Substitutions in an antibody Fv against a Thorarchaeota DUF35 protein

The surface this antibody covers is a patch of strands and adjoining loops, mixing charged and hydrophobic side chains, on a DUF35 domain-containing protein from Candidatus Thorarchaeota. All structures and outcomes here are computed, not measured.

Target sequence: MPGQTITSSKCNRCKRVIVPPRETCPYCGKSAGLMETLELPPRGVIQSHTTLRMPPEGFKAPLSMALVELEQGALILCLGSEQSSLPINIGDTVDIELDSQERFCFRVVS

Starting design: VH: QVQLVESGGGLVKPGGSLRLSCAASGFPFDVLAMTWIRQAPGQGLEWVSYINLDGSAAYYADSVKGRFTISRDNAKNSLFLQMNSLRVEDTAVYYCARLGFPGSQAVWGQGTTVTVSS VL: DIQMTQSPSSLSASVGDRVTITCRASQSIRDYLNWYQQKPGKAPKLLIYAASSLQSGVPSRFSGSGSGTDFTLTISSLQPEDFATYYCQQTFGRYPYTFGQGTRLEIK

H: and L: mark the binder's heavy and light chains, each numbered sequentially, and unprefixed residues belong to the target. Each step is compared with the parent sequence, the best design so far.

1. H:N52 in CDR-H2 hydrogen-bonds to the Q47 backbone and touches I90, while H:F101 in CDR-H3 rests against R43, G44 and E71. Should H:N52P with H:F101R bind worse than the parent sequence? Yes, far worse in the prediction, and the pair is dropped. The binder cannot be placed reliably. Proline cannot donate asparagine's hydrogen bond and arginine may repel R43, but either could be responsible.

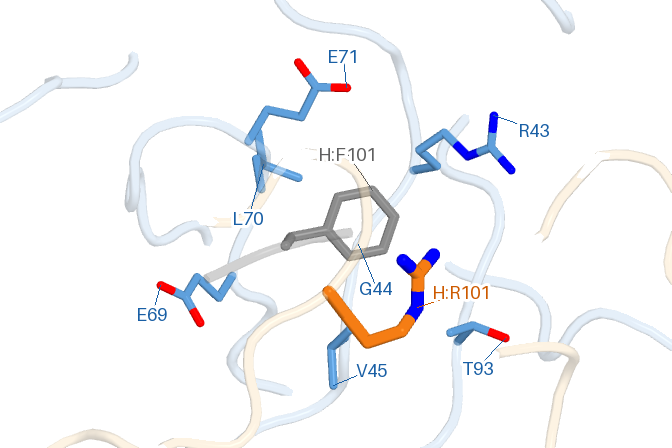
H:F101R near the target's R43, G44 and E71, with the old side chain gray, the new one orange and target residues blue. The close-ups each come from a single predicted structure, whose polar contacts are dashed; the text follows the consensus of the predictions, so the two can differ.

2. L:D31 in CDR-L1 forms a salt bridge with R43. How does L:D31W rate? It is predicted to be very harmful and is discarded. No dependable binding pose emerges, probably because a bulky, neutral ring replaces the charge that complements R43.

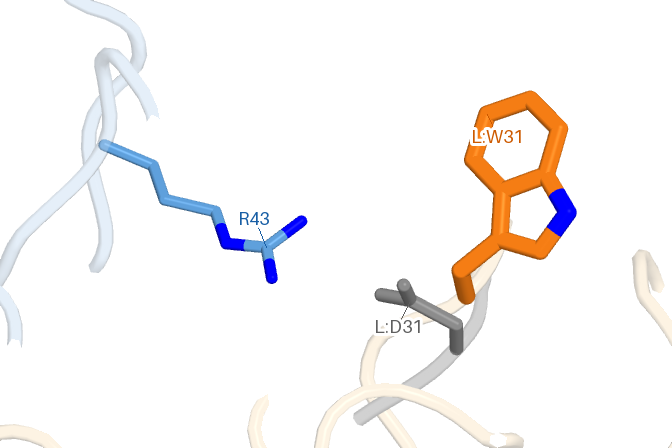
L:D31W beside R43.

3. H:G100 in CDR-H3 has no lasting target contact. In what direction would H:G100Y move binding? Upward, by prediction, so it enters the parent sequence. Tyrosine makes no lasting contact either, leaving the gain unexplained, though replacing a flexible glycine may steady the loop.

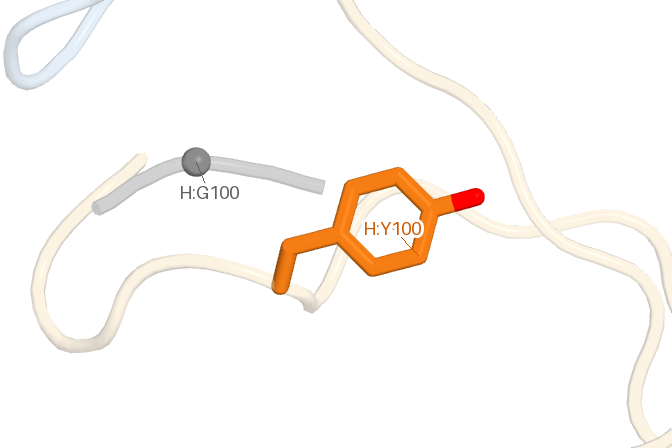
H:G100Y, with the old binder laid onto the new pose and no target residue near enough to draw.

4. The backbone of H:A33 in CDR-H1 hydrogen-bonds to E69, and that of H:L53 to Q47, with the leucine lying against Q47 and L75. Should we worry about H:A33S with H:L53I? No, they are expected to enhance binding, and both are kept. Serine adds hydrogen bonds to Q47 and E69, while isoleucine preserves leucine's contacts. H:L32 also reaches Q72, and H:P102 reaches R43. The new hydroxyl plausibly helps, but neither substitution is tested alone.

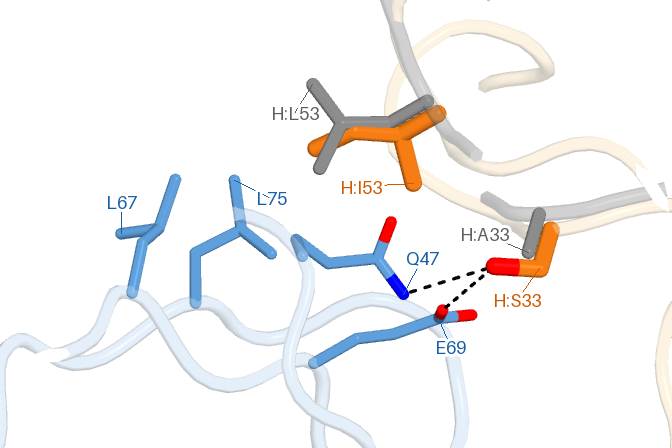
H:A33S and H:L53I among Q47, E69 and L75.

5. L:Y95 in CDR-L3 only grazes G91. Is L:Y95L likely to make the binder stickier? No, predicted binding is unchanged, and the parent sequence stays. Leucine also grazes G91, suggesting the ring adds little. H:Y50 takes over the Q47 hydrogen bond from H:S33, and the L:T91 backbone bonds to T93.

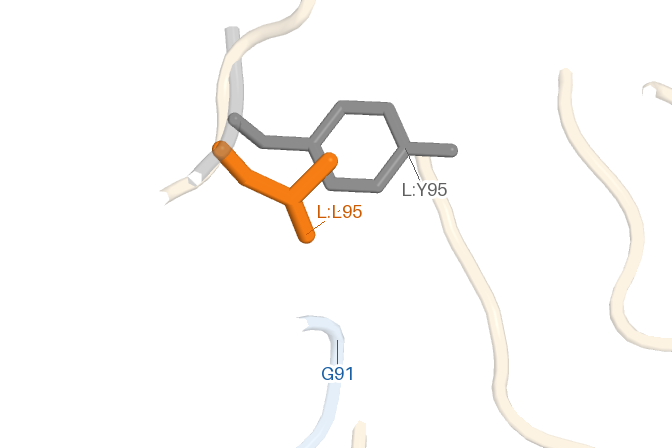
L:Y95L next to G91.

6. L:S53 in CDR-L2 makes no consistent target contact. What happens with L:S53R? Very little in the model, so it is not adopted. Arginine reaches M1, but a contact at the chain's tip is probably too peripheral to matter.

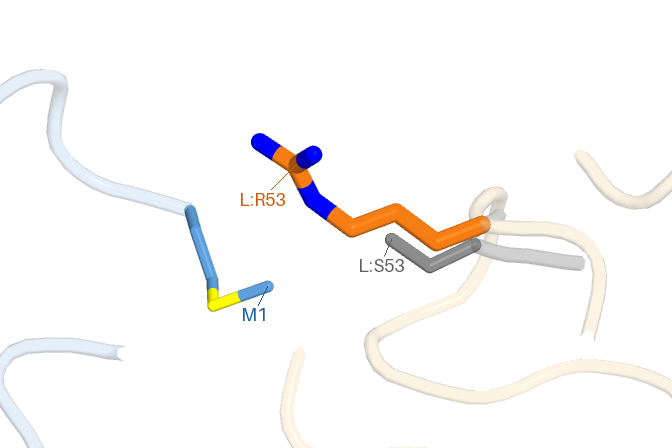
L:S53R with M1.

7. H:Y100 has no stable contact. In CDR-L3, L:R94 pairs with D92, touches N89 and bonds to the P87 backbone, L:Y95 skims G91, and L:Y97 hydrogen-bonds to T93. Should combining H:Y100F, L:R94K, L:Y95L and L:Y97R weaken binding? No, it should bind better by prediction, and all four carry forward.

Phenylalanine settles against G44, E69, L70 and E71, leucine sits on G91, and arginine bonds to the G91 backbone. Lysine loses the salt bridge and only brushes N89 and D92. H:Q105 meets E71, and the hydrogen-bond changes of step 5 recur. A closer fit of both CDR3 loops may outweigh the lost bridge, though no single substitution can be credited.

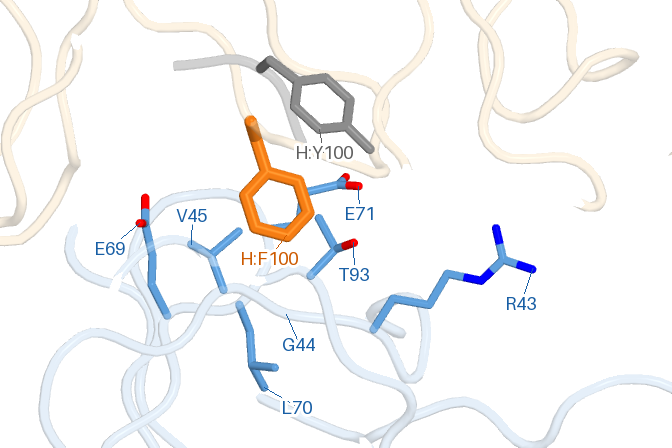
H:Y100F among G44, E69, L70 and E71.

8. H:Y50 in CDR-H2 hydrogen-bonds to Q47 and leans on G91. How does H:Y50G rate? Harmful, the model says, and tyrosine stays. Glycine holds neither contact. H:L32 loses Q72, and H:F100 loses G44 and L70 as H:F101 moves onto L70 and E71. The tyrosine probably both grips the target and supports neighboring loops.

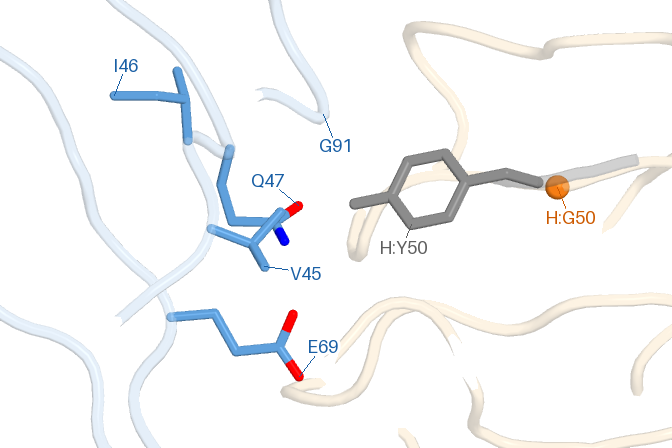
H:Y50G near Q47 and G91.

9. H:L32 touches Q72 and G73, H:I53 touches Q47 and L75, H:A57 touches I90, and H:P102 touches R43. Which way would H:L32Y, H:I53V, H:A57G and H:P102A together move binding? Predicted binding stays put, and none is kept. Tyrosine adds a bond to the Q72 backbone and H:F101 reaches R43. Valine loses L75, glycine and alanine make only glancing contacts, and H:Y59 loses its bond to I90. Gains and losses may cancel.

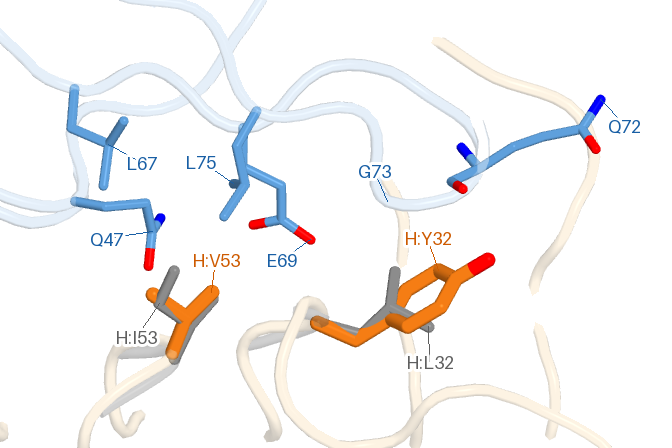
H:I53V and H:L32Y with Q47, Q72, G73 and L75.

10. H:F100 lies against G44, E69, L70 and E71, and L:R97 bonds to the G91 backbone. Is H:F100V with L:R97L cause for concern? Yes, binding is predicted to worsen, so both are set aside. Valine sits against V45 instead, and leucine cannot make arginine's bond. H:Y50 and H:L32 lose their holds on Q47, Q72 and G73, although L:K94 pairs with D92 and H:F101 meets L70 and E71. The fit seems to shift broadly, and either substitution could be the cause.

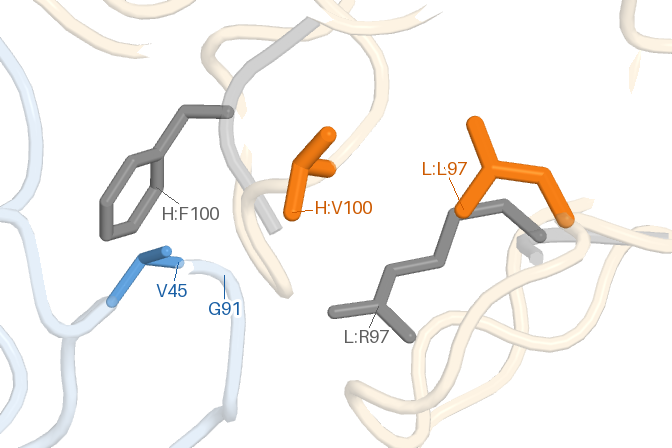
H:F100V and L:R97L with V45 and G91, the old binder laid onto the new pose.

11. H:A57 in CDR-H2 contacts I90, while L:Y32 in CDR-L1 contacts R43 and V109 and hydrogen-bonds to D95. Would H:A57Y with L:Y32W be stickier? No, the prediction is about level, and the parent sequence stands. The new tyrosine keeps I90, but H:Y59 loses it. Tryptophan adds T93 and V94 while giving up the D95 bond, so extra bulk seems merely to trade contacts.

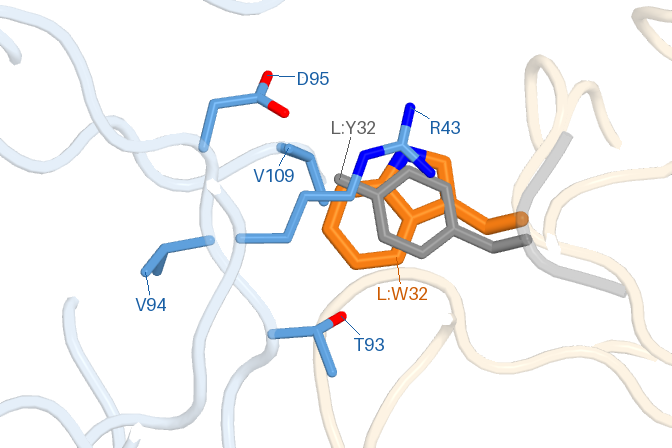
L:Y32W among R43, T93, V94, D95 and V109.

12. H:P102 in CDR-H3 rests on R43, and L:F92 in CDR-L3 on V109 and S110. What comes of H:P102F with L:F92N? Computed binding is roughly unchanged, and neither is retained. The new ring spans R43, G44 and T93, while asparagine just brushes T93 and V109. L:R30 reaches V109, H:F100 loses G44, and H:S104 loses its E71 bond. Packing gained in one place may offset packing lost in another.

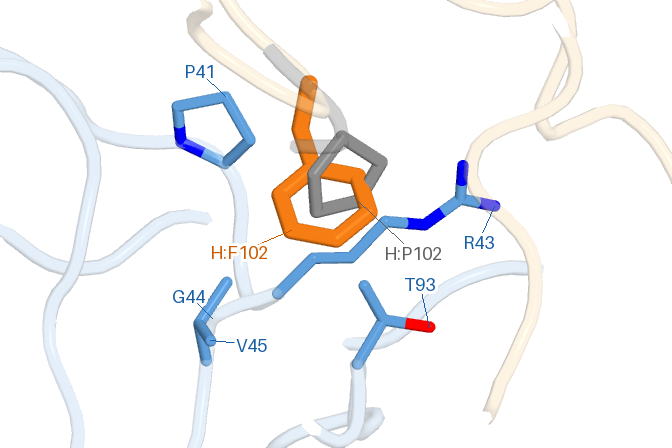
H:P102F beside R43, G44 and T93.

13. H:F100 covers G44 and the stretch from E69 to E71. Should H:F100L bind worse? No, it is predicted to match the parent sequence, which stays. Leucine merely skims E69, so the ring's contacts appear dispensable. This hints that step 10 suffered from losing L:R97 or from valine's shorter, branched shape.

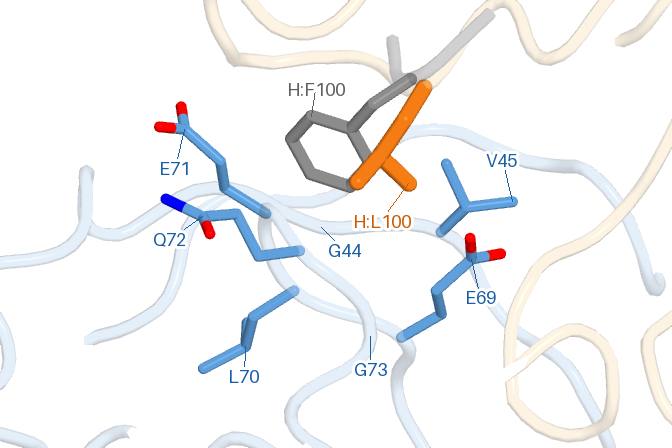
H:F100L near G44, E69, L70 and E71.

14. H:Y59 in CDR-H2 lies against I90 and bonds to its backbone. How does H:Y59A rate? Neutral in the model, and it is not taken up. Alanine falls short of the target, suggesting these contacts contribute little.

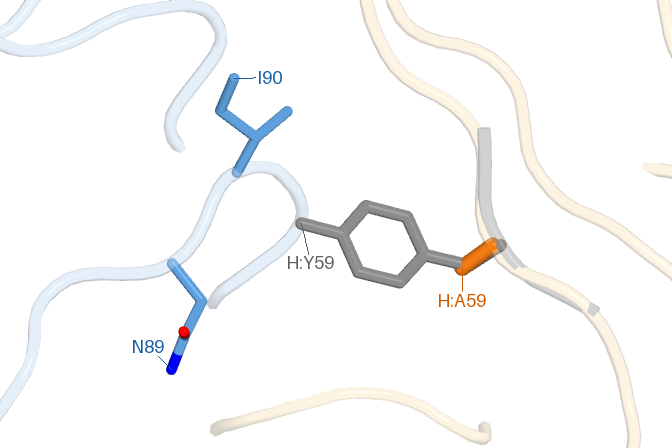
H:Y59A near N89 and I90.

15. H:F101 by now only grazes G44, V45 and T93. Where would H:F101Q move binding? Nowhere much, by prediction, so phenylalanine remains. Glutamine lightly touches T93, and there was probably little packing to lose.

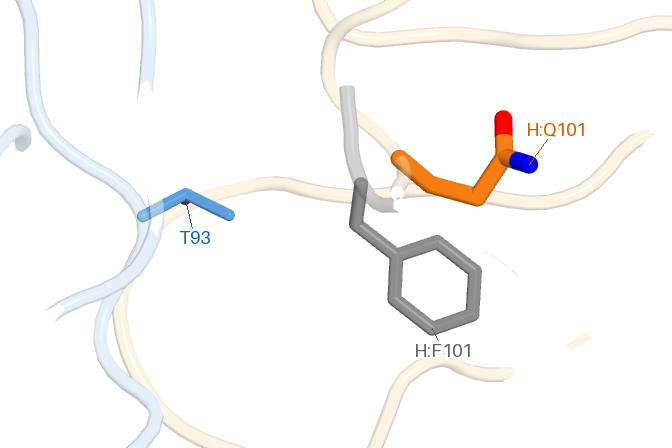
H:F101Q beside T93.

16. H:L32 in CDR-H1 sits against Q72 and G73. Might H:L32F wreck binding? No, it is expected to leave binding alone, and leucine stays. Phenylalanine meets the same residues, so this spot apparently accepts either hydrophobic shape.

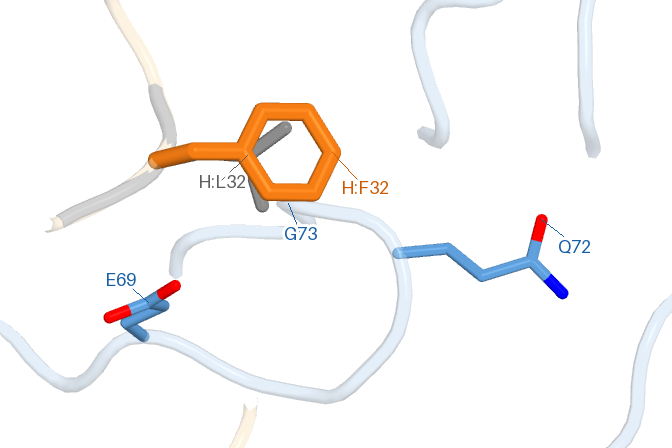
H:L32F with Q72 and G73.

17. H:Y59 touches I90 and bonds to its backbone, and H:S104 in CDR-H3 hydrogen-bonds to E71. Is H:Y59W with H:S104G likely to be stickier? No, predicted binding holds level, and the pair is left out. Tryptophan has no lasting contact and glycine only grazes E71, so neither hydrogen bond seems essential.

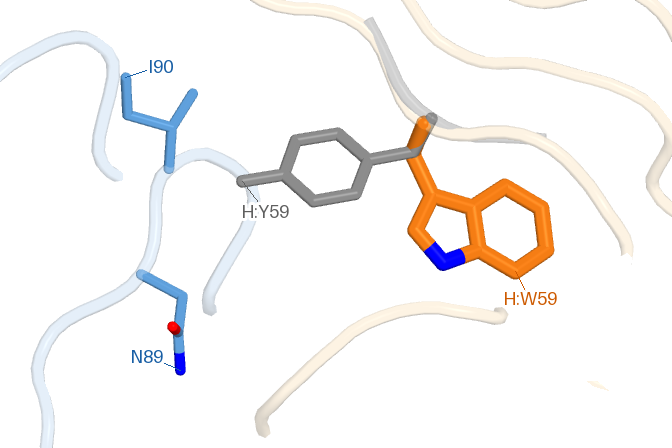
H:Y59W near N89 and I90.

The best design is that of step 7, predicted to bind far better than the start. It carries H:A33S, H:L53I, H:G100F, L:R94K, L:Y95L and L:Y97R.

Final design: VH: QVQLVESGGGLVKPGGSLRLSCAASGFPFDVLSMTWIRQAPGQGLEWVSYINIDGSAAYYADSVKGRFTISRDNAKNSLFLQMNSLRVEDTAVYYCARLFFPGSQAVWGQGTTVTVSS VL: DIQMTQSPSSLSASVGDRVTITCRASQSIRDYLNWYQQKPGKAPKLLIYAASSLQSGVPSRFSGSGSGTDFTLTISSLQPEDFATYYCQQTFGKLPRTFGQGTRLEIK

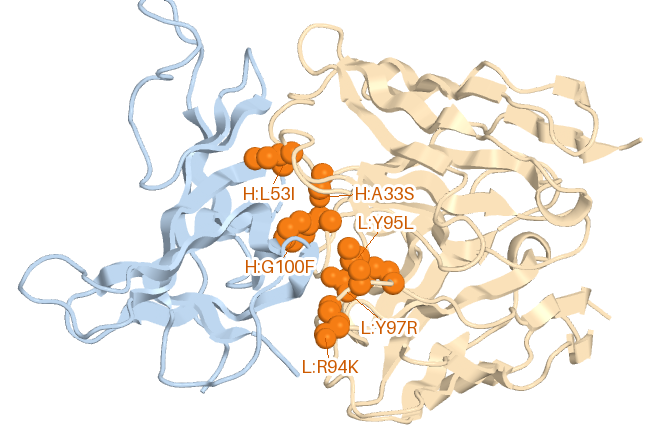
The final complex, with the target pale blue, the binder pale orange and side chains that differ from the start as orange spheres.

What does this target want from a binder? The predictions most clearly favor an acidic L:D31 opposite R43 and a tyrosine at H:50 bridging Q47 and G91. They also favor a sizeable hydrophobic residue at H:100, where leucine does as well as phenylalanine. With evidence only from combined substitutions, they favor a small hydroxyl at H:33 beside E69, a branched hydrophobe at H:53 against L75, and hydrogen-bond donors at H:52 and L:97 for the Q47 and G91 backbones.

H:32, H:59, H:101 and L:53 tolerate the single substitutions tried, with no predicted gain. The changes to avoid are tryptophan at L:31, glycine at H:50, and the pairs H:N52P with H:F101R and H:F100V with L:R97L.